Side-chain changes in an antibody Fv designed against ThiS

The target was the sulfur carrier protein ThiS from Actinomycetes: MSRMQLVVNAVTADVDDAATIADVVRDLAGIAEPRGVAVALNGAVVPKASWAETRPADGDTIDVLTAVQGG

The starting Fv, whose residues are always marked HC (heavy chain) or LC (light chain) and numbered sequentially along each, was: VH: QVQLVQSGAEVKKPGASVKVSCKASGYTFTDYGINWVRQAPRQGLEWMGMIFPNSGIIRYAQKFKDRVTMTRDTSTSTVYMELSSLRSEDTAVYYCARGEVVIPGLFVMDYWGQGTLVTVSS VL: DIVMTQTPLSLSVTPGQPASISCRSSESLEFLTGIYALYWYLHKPGQPPQLLIYLASNRASGVPDRFSGSGSGTDFTLKISRVEAEDVGVYYCMQDLKGSSTFGGGTKVEIK

A model of the two together, with the target as the first chain:
Amino acid sequence: MSRMQLVVNAVTADVDDAATIADVVRDLAGIAEPRGVAVALNGAVVPKASWAETRPADGDTIDVLTAVQGG
Amino acid sequence: QVQLVQSGAEVKKPGASVKVSCKASGYTFTDYGINWVRQAPRQGLEWMGMIFPNSGIIRYAQKFKDRVTMTRDTSTSTVYMELSSLRSEDTAVYYCARGEVVIPGLFVMDYWGQGTLVTVSS
Amino acid sequence: DIVMTQTPLSLSVTPGQPASISCRSSESLEFLTGIYALYWYLHKPGQPPQLLIYLASNRASGVPDRFSGSGSGTDFTLKISRVEAEDVGVYYCMQDLKGSSTFGGGTKVEIK
């Protein structure tokens, strides 16, 4: 499987190049609590409806953010 | 009944590589990440990295990123950690540990393997 | 990397007495307001490590309530209100704020 390098939540990571934004969210946010999660790809919000069809490219930056009240 | 079973002890010479396996059972393998943590004699715990079997995301500790390779085989529910260019200071017990999400982006290590002793000696 | 400094390096405690372990990080561990990426693990002799506390103050399942975690920012504390013989081992704080975890150096707890 070909690999790419991404920056995920400010950390360089190796990732399968077939991975989608949905896959990244599932791994980082867990399968039980996808609500209140936002994703930015290179600084631009990716709507939840687009997660499964969006594949990042080598060198892309992904931020998986939680909208928890504490802030 | 979550269980992580690791491969047996290894003795290696400096400059060689070692590959430790960690077989998961009792849960859906692709739902959780797996961490690798080691402990050298008379030293503390040291995180080496984490792999997520679903997407293949791998995060390496900066110290190890040039010498460690993590892989997985979803058909056998097994992850592997390979450490190359071994030195005597790599002598340690190596643990795998399942990562459970506690809040998006943050994980605990809730279940641990039994440990694998790797001895590097000339 | 975020440096985690634990004190003391070791404790010798009379059974039934309290124990307190300090962990200090080189930068704030605040992930979200009021949420800290700070964990405590216990490594008992002959066993793999086990989770005690997550997100600074939450006890993991099955952990007795004599264990409590507190702190914020860069300063965190694990307290054992009444040390028992089964509590012997090395305690580690750990952080995973930026997806690259680091452990403290450990605090050995012994019964005297």
């Amino acid at each position: 499987m070909s690999r790419m390098q991404l920056v995920v939540n400010a950390v360089t990571a190796d990732v399968d190049d077939a991975a989608t934004i949905a896959d990244v969210v599932r791994d980082l946010a867990g399968i039980a609590e996808p609500r209140g999660v936002a994703v930015a790809l290179n600084g631009a919000v990716v709507p939840k409806a687009s997660w499964a069809e969006t594949r990042p490219a080598d060198g892309d930056t992904i931020d998986v953010l939680t909208a928890v009240q504490g802030g | 009944q979550v269980q992580l079973v690791q491969s047996g002890a290894e003795v290696k010479k400096p400059g060689a590589s070692v590959k430790v396996s960690c077989k998961a059972s009792g849960y859906t393998f692709t739902d959780y990440g797996i961490n690798w943590v080691r402990q050298a004699p008379r030293q503390g715990l040291e995180w080496m990295g984490m792999i997520f079997p679903n997407s293949g995301i791998i995060r390496y500790a900066q110290k190890f990123k040039d010498r460690v390779t993590m892989t997985r085989d979803t058909s056998t529910s097994t992850v592997y950690m390979e450490l190359s260019s071994l030195r005597s200071e790599d002598t340690a017990v190596y643990y795998c540990a399942r990562g459970e999400v506690v809040i998006p982006g943050l994980f605990v290590m809730d279940y641990w393997g039994q440990g694998t002793l790797v001895t590097v000696s000339s | 990397d975020i440096v985690m400094t634990q004190t003391p390096l070791s404790l010798s405690v009379t059974p039934g007495q309290p124990a307190s372990i300090s962990c200090r990080s080189s930068e704030s561990l605040e992930f979200l307001t009021g949420i800290y990426a700070l964990y405590w693990y216990l490594h008992k002799p002959g066993q793999p490590p086990q989770l005690l506390i997550y997100l600074a103050s939450n006890r993991a399942s099955g952990v007795p309530d004599r264990f409590s975690g507190s702190g914020s920012g860069t300063d965190f504390t694990l307290k054992i209100s009444r040390v028992e013989a089964e509590d012997v081992g090395v305690y580690y704080c750990m952080q995973d704020l930026k997806g690259s975890s680091t452990f403290g150096g450990g605090t050995k707890v012994e019964i005297k």

All structures and outcomes were computational predictions, and none came from an assay.

1. The first mutant carried LC Thr33→Arg in CDR-L1, where the threonine had only grazed target Gly70. The change was predicted to leave affinity about as it was. The arginine found no lasting partner, suggesting a peripheral position, and the starting design remained the parent.

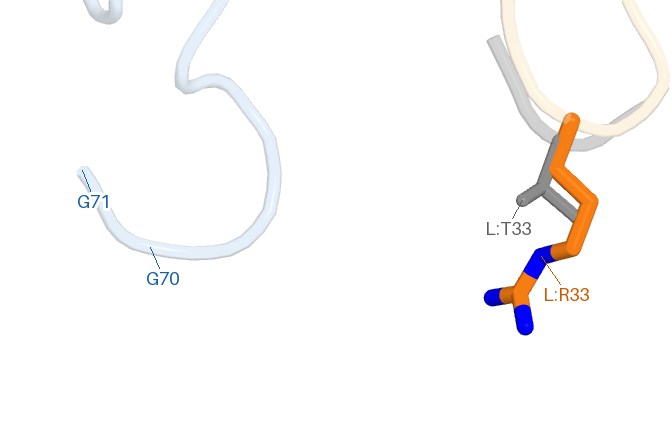
LC Thr33→Arg near target Gly70 and Gly71, with the old side chain in gray, the new in orange and target residues in blue. Only one of the repeated predictions is pictured each time, with dashes for its possible hydrogen bonds; the discussion ignores those that don't recur across predictions.

2. HC Ser55→His replaced a CDR-H2 serine that paired backbones with target Asp16, lay against Asp23 and hydrogen-bonded to Asp27. The change seemed to diminish predicted affinity greatly. The complex could no longer be modelled reliably, so the cause was uncertain, although the ring may have been too bulky for this polar site.

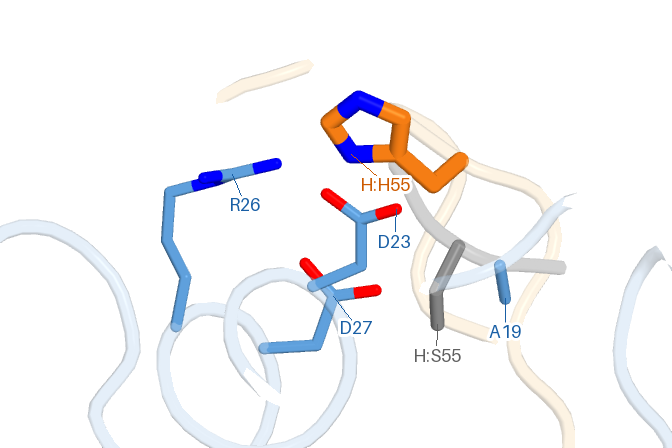
HC Ser55→His with target Ala19, Asp23, Arg26 and Asp27.

3. HC Ile58→Val shortened a CDR-H2 residue whose backbone hydrogen-bonded to that of target Asp14. This mutant was predicted to bind less strongly than the parent. Valine kept the bond and added packing against Asp14, while HC Val101 lost target Ala29 and small contacts appeared elsewhere. These shifts did not clearly explain the decline.

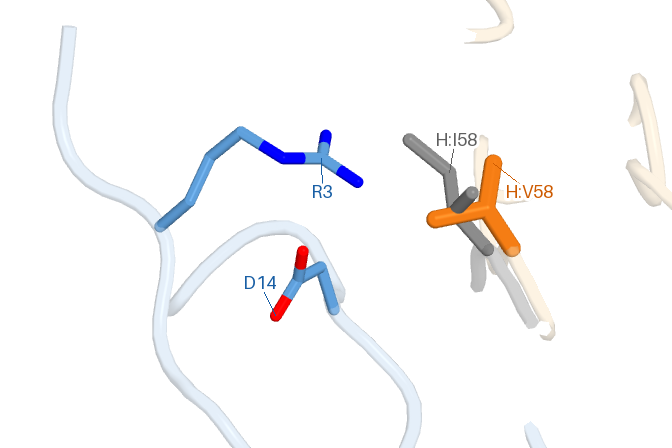
HC Ile58→Val with target Arg3 and Asp14.

4. HC Arg59→Tyr altered a CDR-H2 residue that only brushed target Val8, Val11, Ala13 and Leu28. The computation suggested far better binding, and the mutant became the parent. Tyrosine settled against Val11 and Ala13, a nonpolar patch that probably suited an aromatic ring better than a charged group. The gain came although HC Asn54 lost its hydrogen bond to target Arg26 and HC Pro104 left target Thr66.

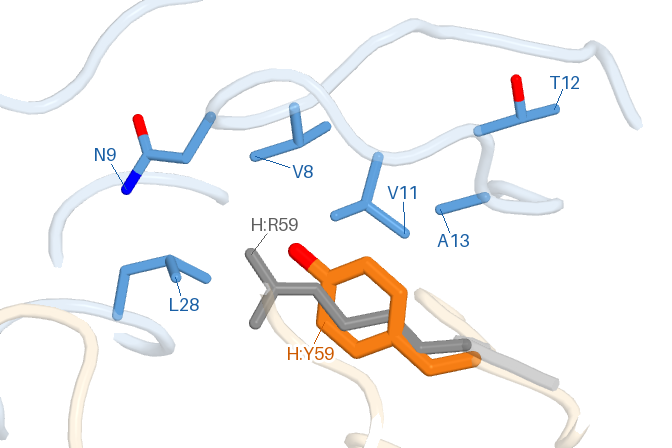
HC Arg59→Tyr with target Val8, Val11, Ala13 and Leu28.

5. HC Gly105→Phe added a side chain in CDR-H3, where glycine made a main-chain hydrogen bond with target Leu28. Predicted affinity was similar to that of the parent, which was retained. Phenylalanine preserved the bond and contacted target Asn9, Leu28 and Val64. Why the extra packing brought no benefit was unclear.

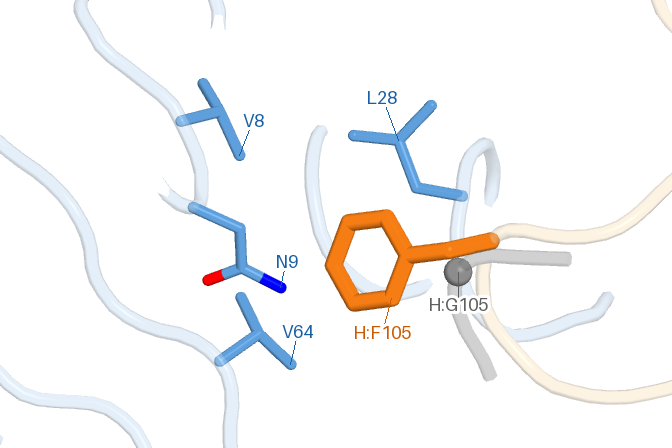
HC Gly105→Phe with target Val8, Asn9, Leu28 and Val64.

6. HC Tyr59→Leu exchanged the ring resting on target Val11 and Ala13 for a branched aliphatic group. Against the target, the modelled mutant performed worse than the parent. Leucine scarcely reached either residue, although HC Tyr60 gained contacts with target Asp14. Hydrophobicity alone thus appeared insufficient, and the length and flat face of tyrosine probably mattered.

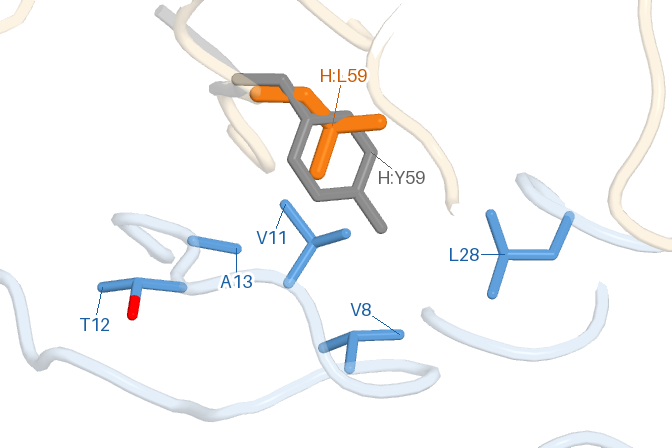
HC Tyr59→Leu with target Val8, Val11, Ala13 and Leu28.

7. HC Val101→Arg replaced a CDR-H3 valine lying against target Ala29 and Gly30. The change weakened predicted affinity. Arginine hydrogen-bonded to the backbone of target Arg26, Asp27 and Leu28 and packed against Leu28 and Ala29. Those bonds may not have repaid the cost of drawing a charged group out of water.

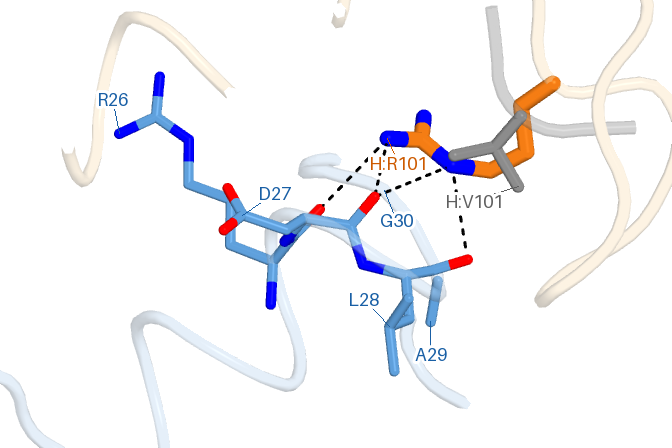
HC Val101→Arg with target Arg26 through Gly30.

8. HC Asn54→Tyr removed a CDR-H2 amide that touched and hydrogen-bonded to target Asp27. This seemed to reduce the computed affinity. Tyrosine lay against target Asp23 and Arg26 instead, suggesting that ring packing on this charged helix face was a poor substitute for the short polar contact.

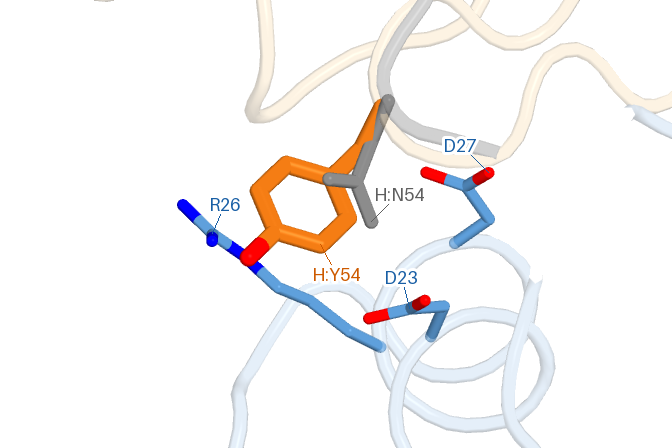
HC Asn54→Tyr with target Asp23, Arg26 and Asp27.

9. HC Phe107→Tyr added a hydroxyl to the CDR-H3 ring that rested on target Leu28. In the prediction, the mutant bound less strongly than the parent. Tyrosine kept that packing and hydrogen-bonded to the backbone of target Asp27 and Leu28. Partly burying the hydroxyl may have cost more than its bonds returned.

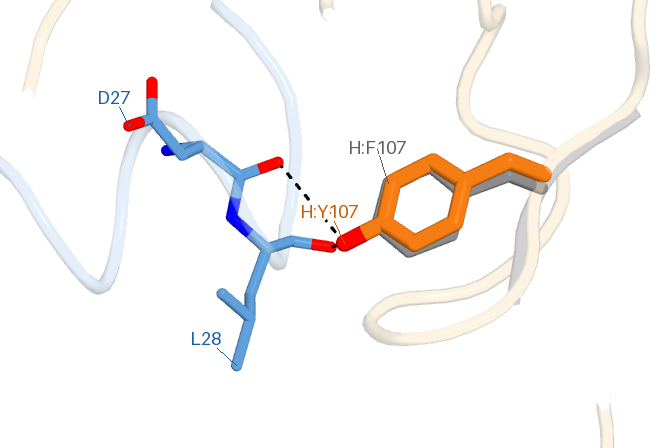
HC Phe107→Tyr with target Asp27 and Leu28.

10. This mutant combined HC Asp31→Leu, HC Ser55→Asn, HC Gly56→Trp and HC Phe107→Leu. The aspartate, in CDR-H1, had formed a salt bridge with target Arg26 and touched Ile31. The serine had engaged target Asp16, Asp23 and Asp27, the glycine backbone Arg3, and the phenylalanine Leu28. Modelling suggested poorer binding. Tryptophan spread over target Asp16, Ala18, Ala19, Asp23 and Asp27, and asparagine bonded to Arg3, but neither leucine held a contact. The losses may have outweighed the new packing, though no single change could be blamed.

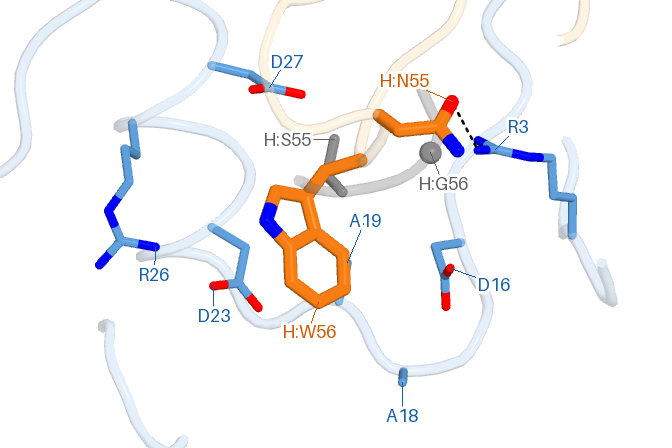
HC Gly56→Trp and HC Ser55→Asn with target Arg3, Asp16, Ala18, Ala19, Asp23 and Asp27.

11. HC Asp31→Trp, HC Ser55→Gly and HC Phe107→Trp revisited positions facing target Arg26, Asp27 and Leu28, respectively, while LC Leu32→Phe replaced a CDR-L1 contact with target Thr66. Computed affinity was similar to the parent's, and the changes were not kept. HC Gly55 retained the backbone bonds and HC Trp107 stayed on Leu28, whereas LC Phe32 moved to target Gln69 and HC Trp31 made only glancing contact. The salt bridge and the backbone bond of HC Gly105 disappeared, but HC Asn54 gained contacts, so opposing effects may have cancelled.

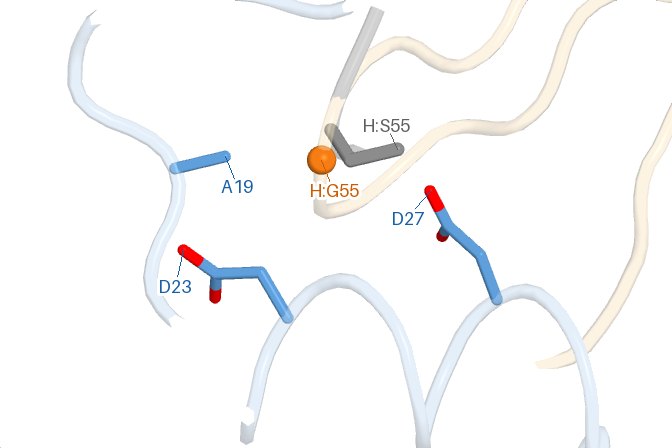
HC Ser55→Gly with target Ala19, Asp23 and Asp27.

12. HC Ile58→Gly removed the side chain from the residue paired with the backbone of target Asp14. The modelled mutant performed better than the parent and replaced it. The pairing persisted, HC Tyr60 added a main-chain bond to target Thr12 and a hydrogen bond to Asp14, and HC Tyr59 reached target Val8. Meanwhile HC Asn54 released target Asp27, and HC Ser55 released Asp16. Unlike β-branched isoleucine and valine, glycine may have let the backbone pair further along the target's strand.

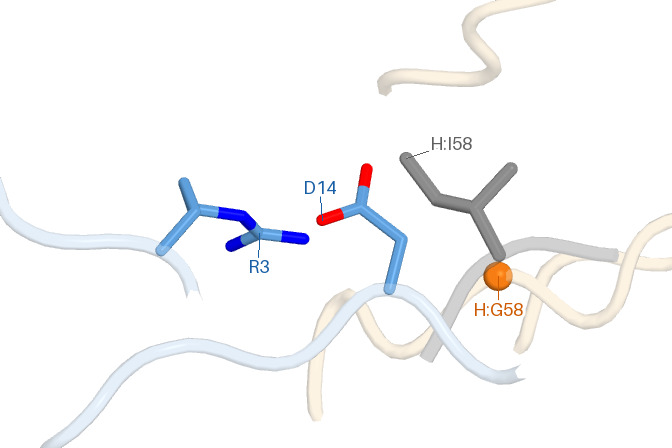
HC Ile58→Gly with target Arg3 and Asp14.

13. HC Gly56→Arg, HC Phe107→Leu, LC Phe31→Thr and LC Gly99→Ser were made together. In that order, the old residues had bonded to target Arg3, packed against Leu28, packed against Thr66 and skimmed Val11. The set sharply weakened predicted affinity. Arginine formed a salt bridge with target Asp16 but sat near the like-charged Arg3. Leucine held no contact, the new LC residues made only faint ones, HC Asp31 lost its salt bridge and LC Leu32 left Thr66. Repulsion and lost aromatic packing were both plausible causes but could not be separated.

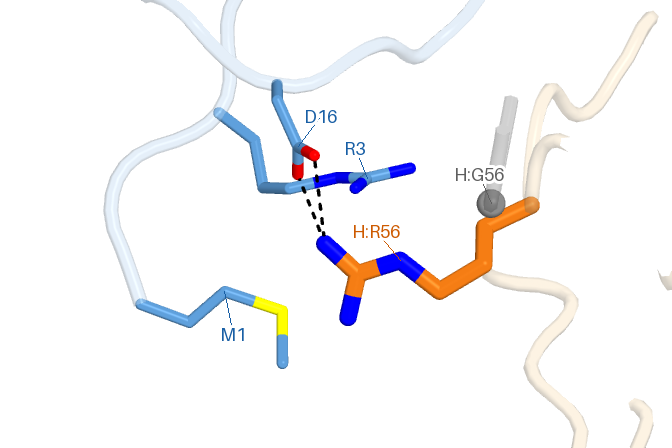
HC Gly56→Arg with target Met1, Arg3 and Asp16.

14. HC Gly105→Phe was combined with HC Met109→Phe, LC Leu32→Ser and LC Ser100→Pro. The glycine had bonded to the backbone of target Leu28, the methionine had no stable partner, the leucine touched target Thr66 and the serine grazed target Val11. The computation suggested better binding, and this mutant became the parent. HC Phe105 now nestled among target Leu28, Ala29, Val37, Val64 and Thr66, pairing backbones with Ala29. LC Ser32 met target Val68, while HC Phe109 in CDR-H3 and LC Pro100 in CDR-L3 made little or no contact. HC Tyr59 exchanged target Val8 for Asp27 and Leu28, and HC Asp31 lost its salt bridge. Since HC Gly105→Phe alone had been neutral in an earlier parent, any benefit from the ring probably depended on the accompanying changes or on HC Gly58.

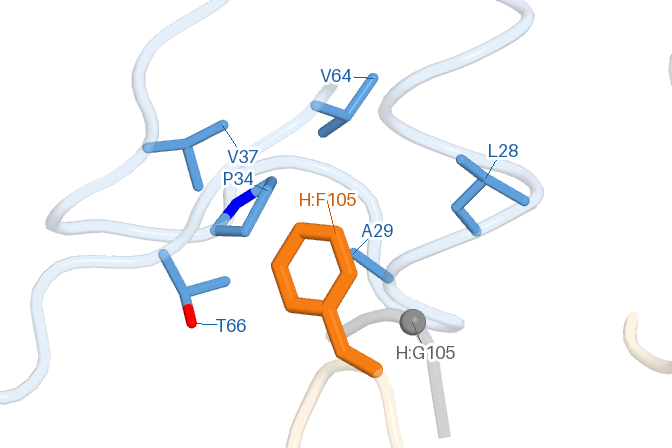
HC Gly105→Phe with target Leu28, Ala29, Val37, Val64 and Thr66.

15. HC Pro104→Glu replaced a CDR-H3 proline that by then rested on target Ile31. Expected affinity was similar, and the parent was kept. Glutamate maintained that contact and also reached target Pro34, suggesting that this position did not require a rigid ring.

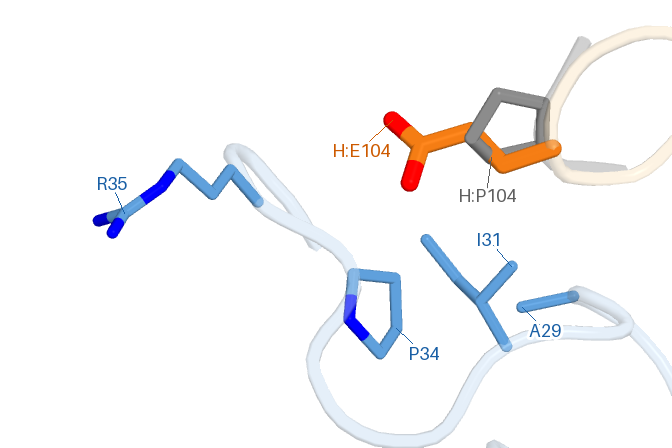
HC Pro104→Glu with target Ala29, Ile31, Pro34 and Arg35.

16. HC Phe107→Asn put a small amide in place of the ring covering target Leu28, Ala29 and Gly30. Against the target, this form was predicted to perform far worse than the parent. Asparagine made no lasting contact, HC Phe105 lost its backbone bond to Ala29, and HC Tyr59 shifted from target Val11 to Val8. The ring probably both covered the helix end and steadied neighbouring contacts.

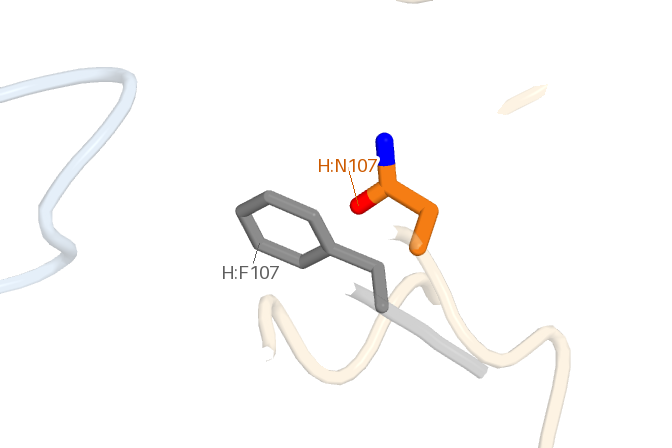
HC Phe107→Asn, with the old binder laid onto the new pose and no target residue near enough to be drawn.

The best design was mutant 14, which carried HC Ile58→Gly, HC Arg59→Tyr, HC Gly105→Phe, HC Met109→Phe, LC Leu32→Ser and LC Ser100→Pro. Its interface was modelled with confidence, and it was predicted to bind far better than the starting Fv.

Its sequence was: VH: QVQLVQSGAEVKKPGASVKVSCKASGYTFTDYGINWVRQAPRQGLEWMGMIFPNSGIGYYAQKFKDRVTMTRDTSTSTVYMELSSLRSEDTAVYYCARGEVVIPFLFVFDYWGQGTLVTVSS VL: DIVMTQTPLSLSVTPGQPASISCRSSESLEFSTGIYALYWYLHKPGQPPQLLIYLASNRASGVPDRFSGSGSGTDFTLKISRVEAEDVGVYYCMQDLKGPSTFGGGTKVEIK

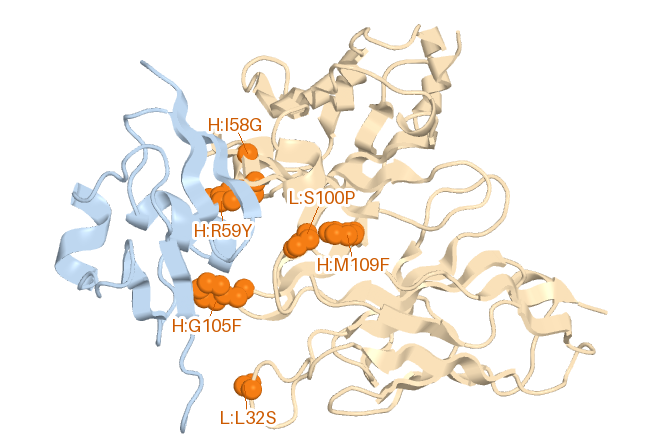
The final complex, with the target in pale blue, the binder in pale orange and side chains that differ from the start as orange spheres.

Overall, the predictions favored an interface carried by CDR-H2 and CDR-H3. Along the target strand from Val11 to Val15, they favored tyrosine at HC 59 to cover Val11 and Ala13, and glycine at HC 58, which joined HC Tyr60 in backbone pairing. Against the target helix, they favored a small residue at HC 55 beside Asp27 and a nonpolar aromatic ring at HC 107 over Leu28. Phenylalanine at HC 105 filled the patch around target Val37 and Val64 but accompanied a gain only in combination, while LC 33 and HC 104 tolerated the charged residues tried.

The predictions disfavored histidine at HC 55, tyrosine at HC 54, valine at HC 58, and loss of the ring at HC 59 or HC 107. They also disfavored arginine at HC 101 and a hydroxyl at HC 107, where new hydrogen bonds to the target's helix end came with weaker predicted binding.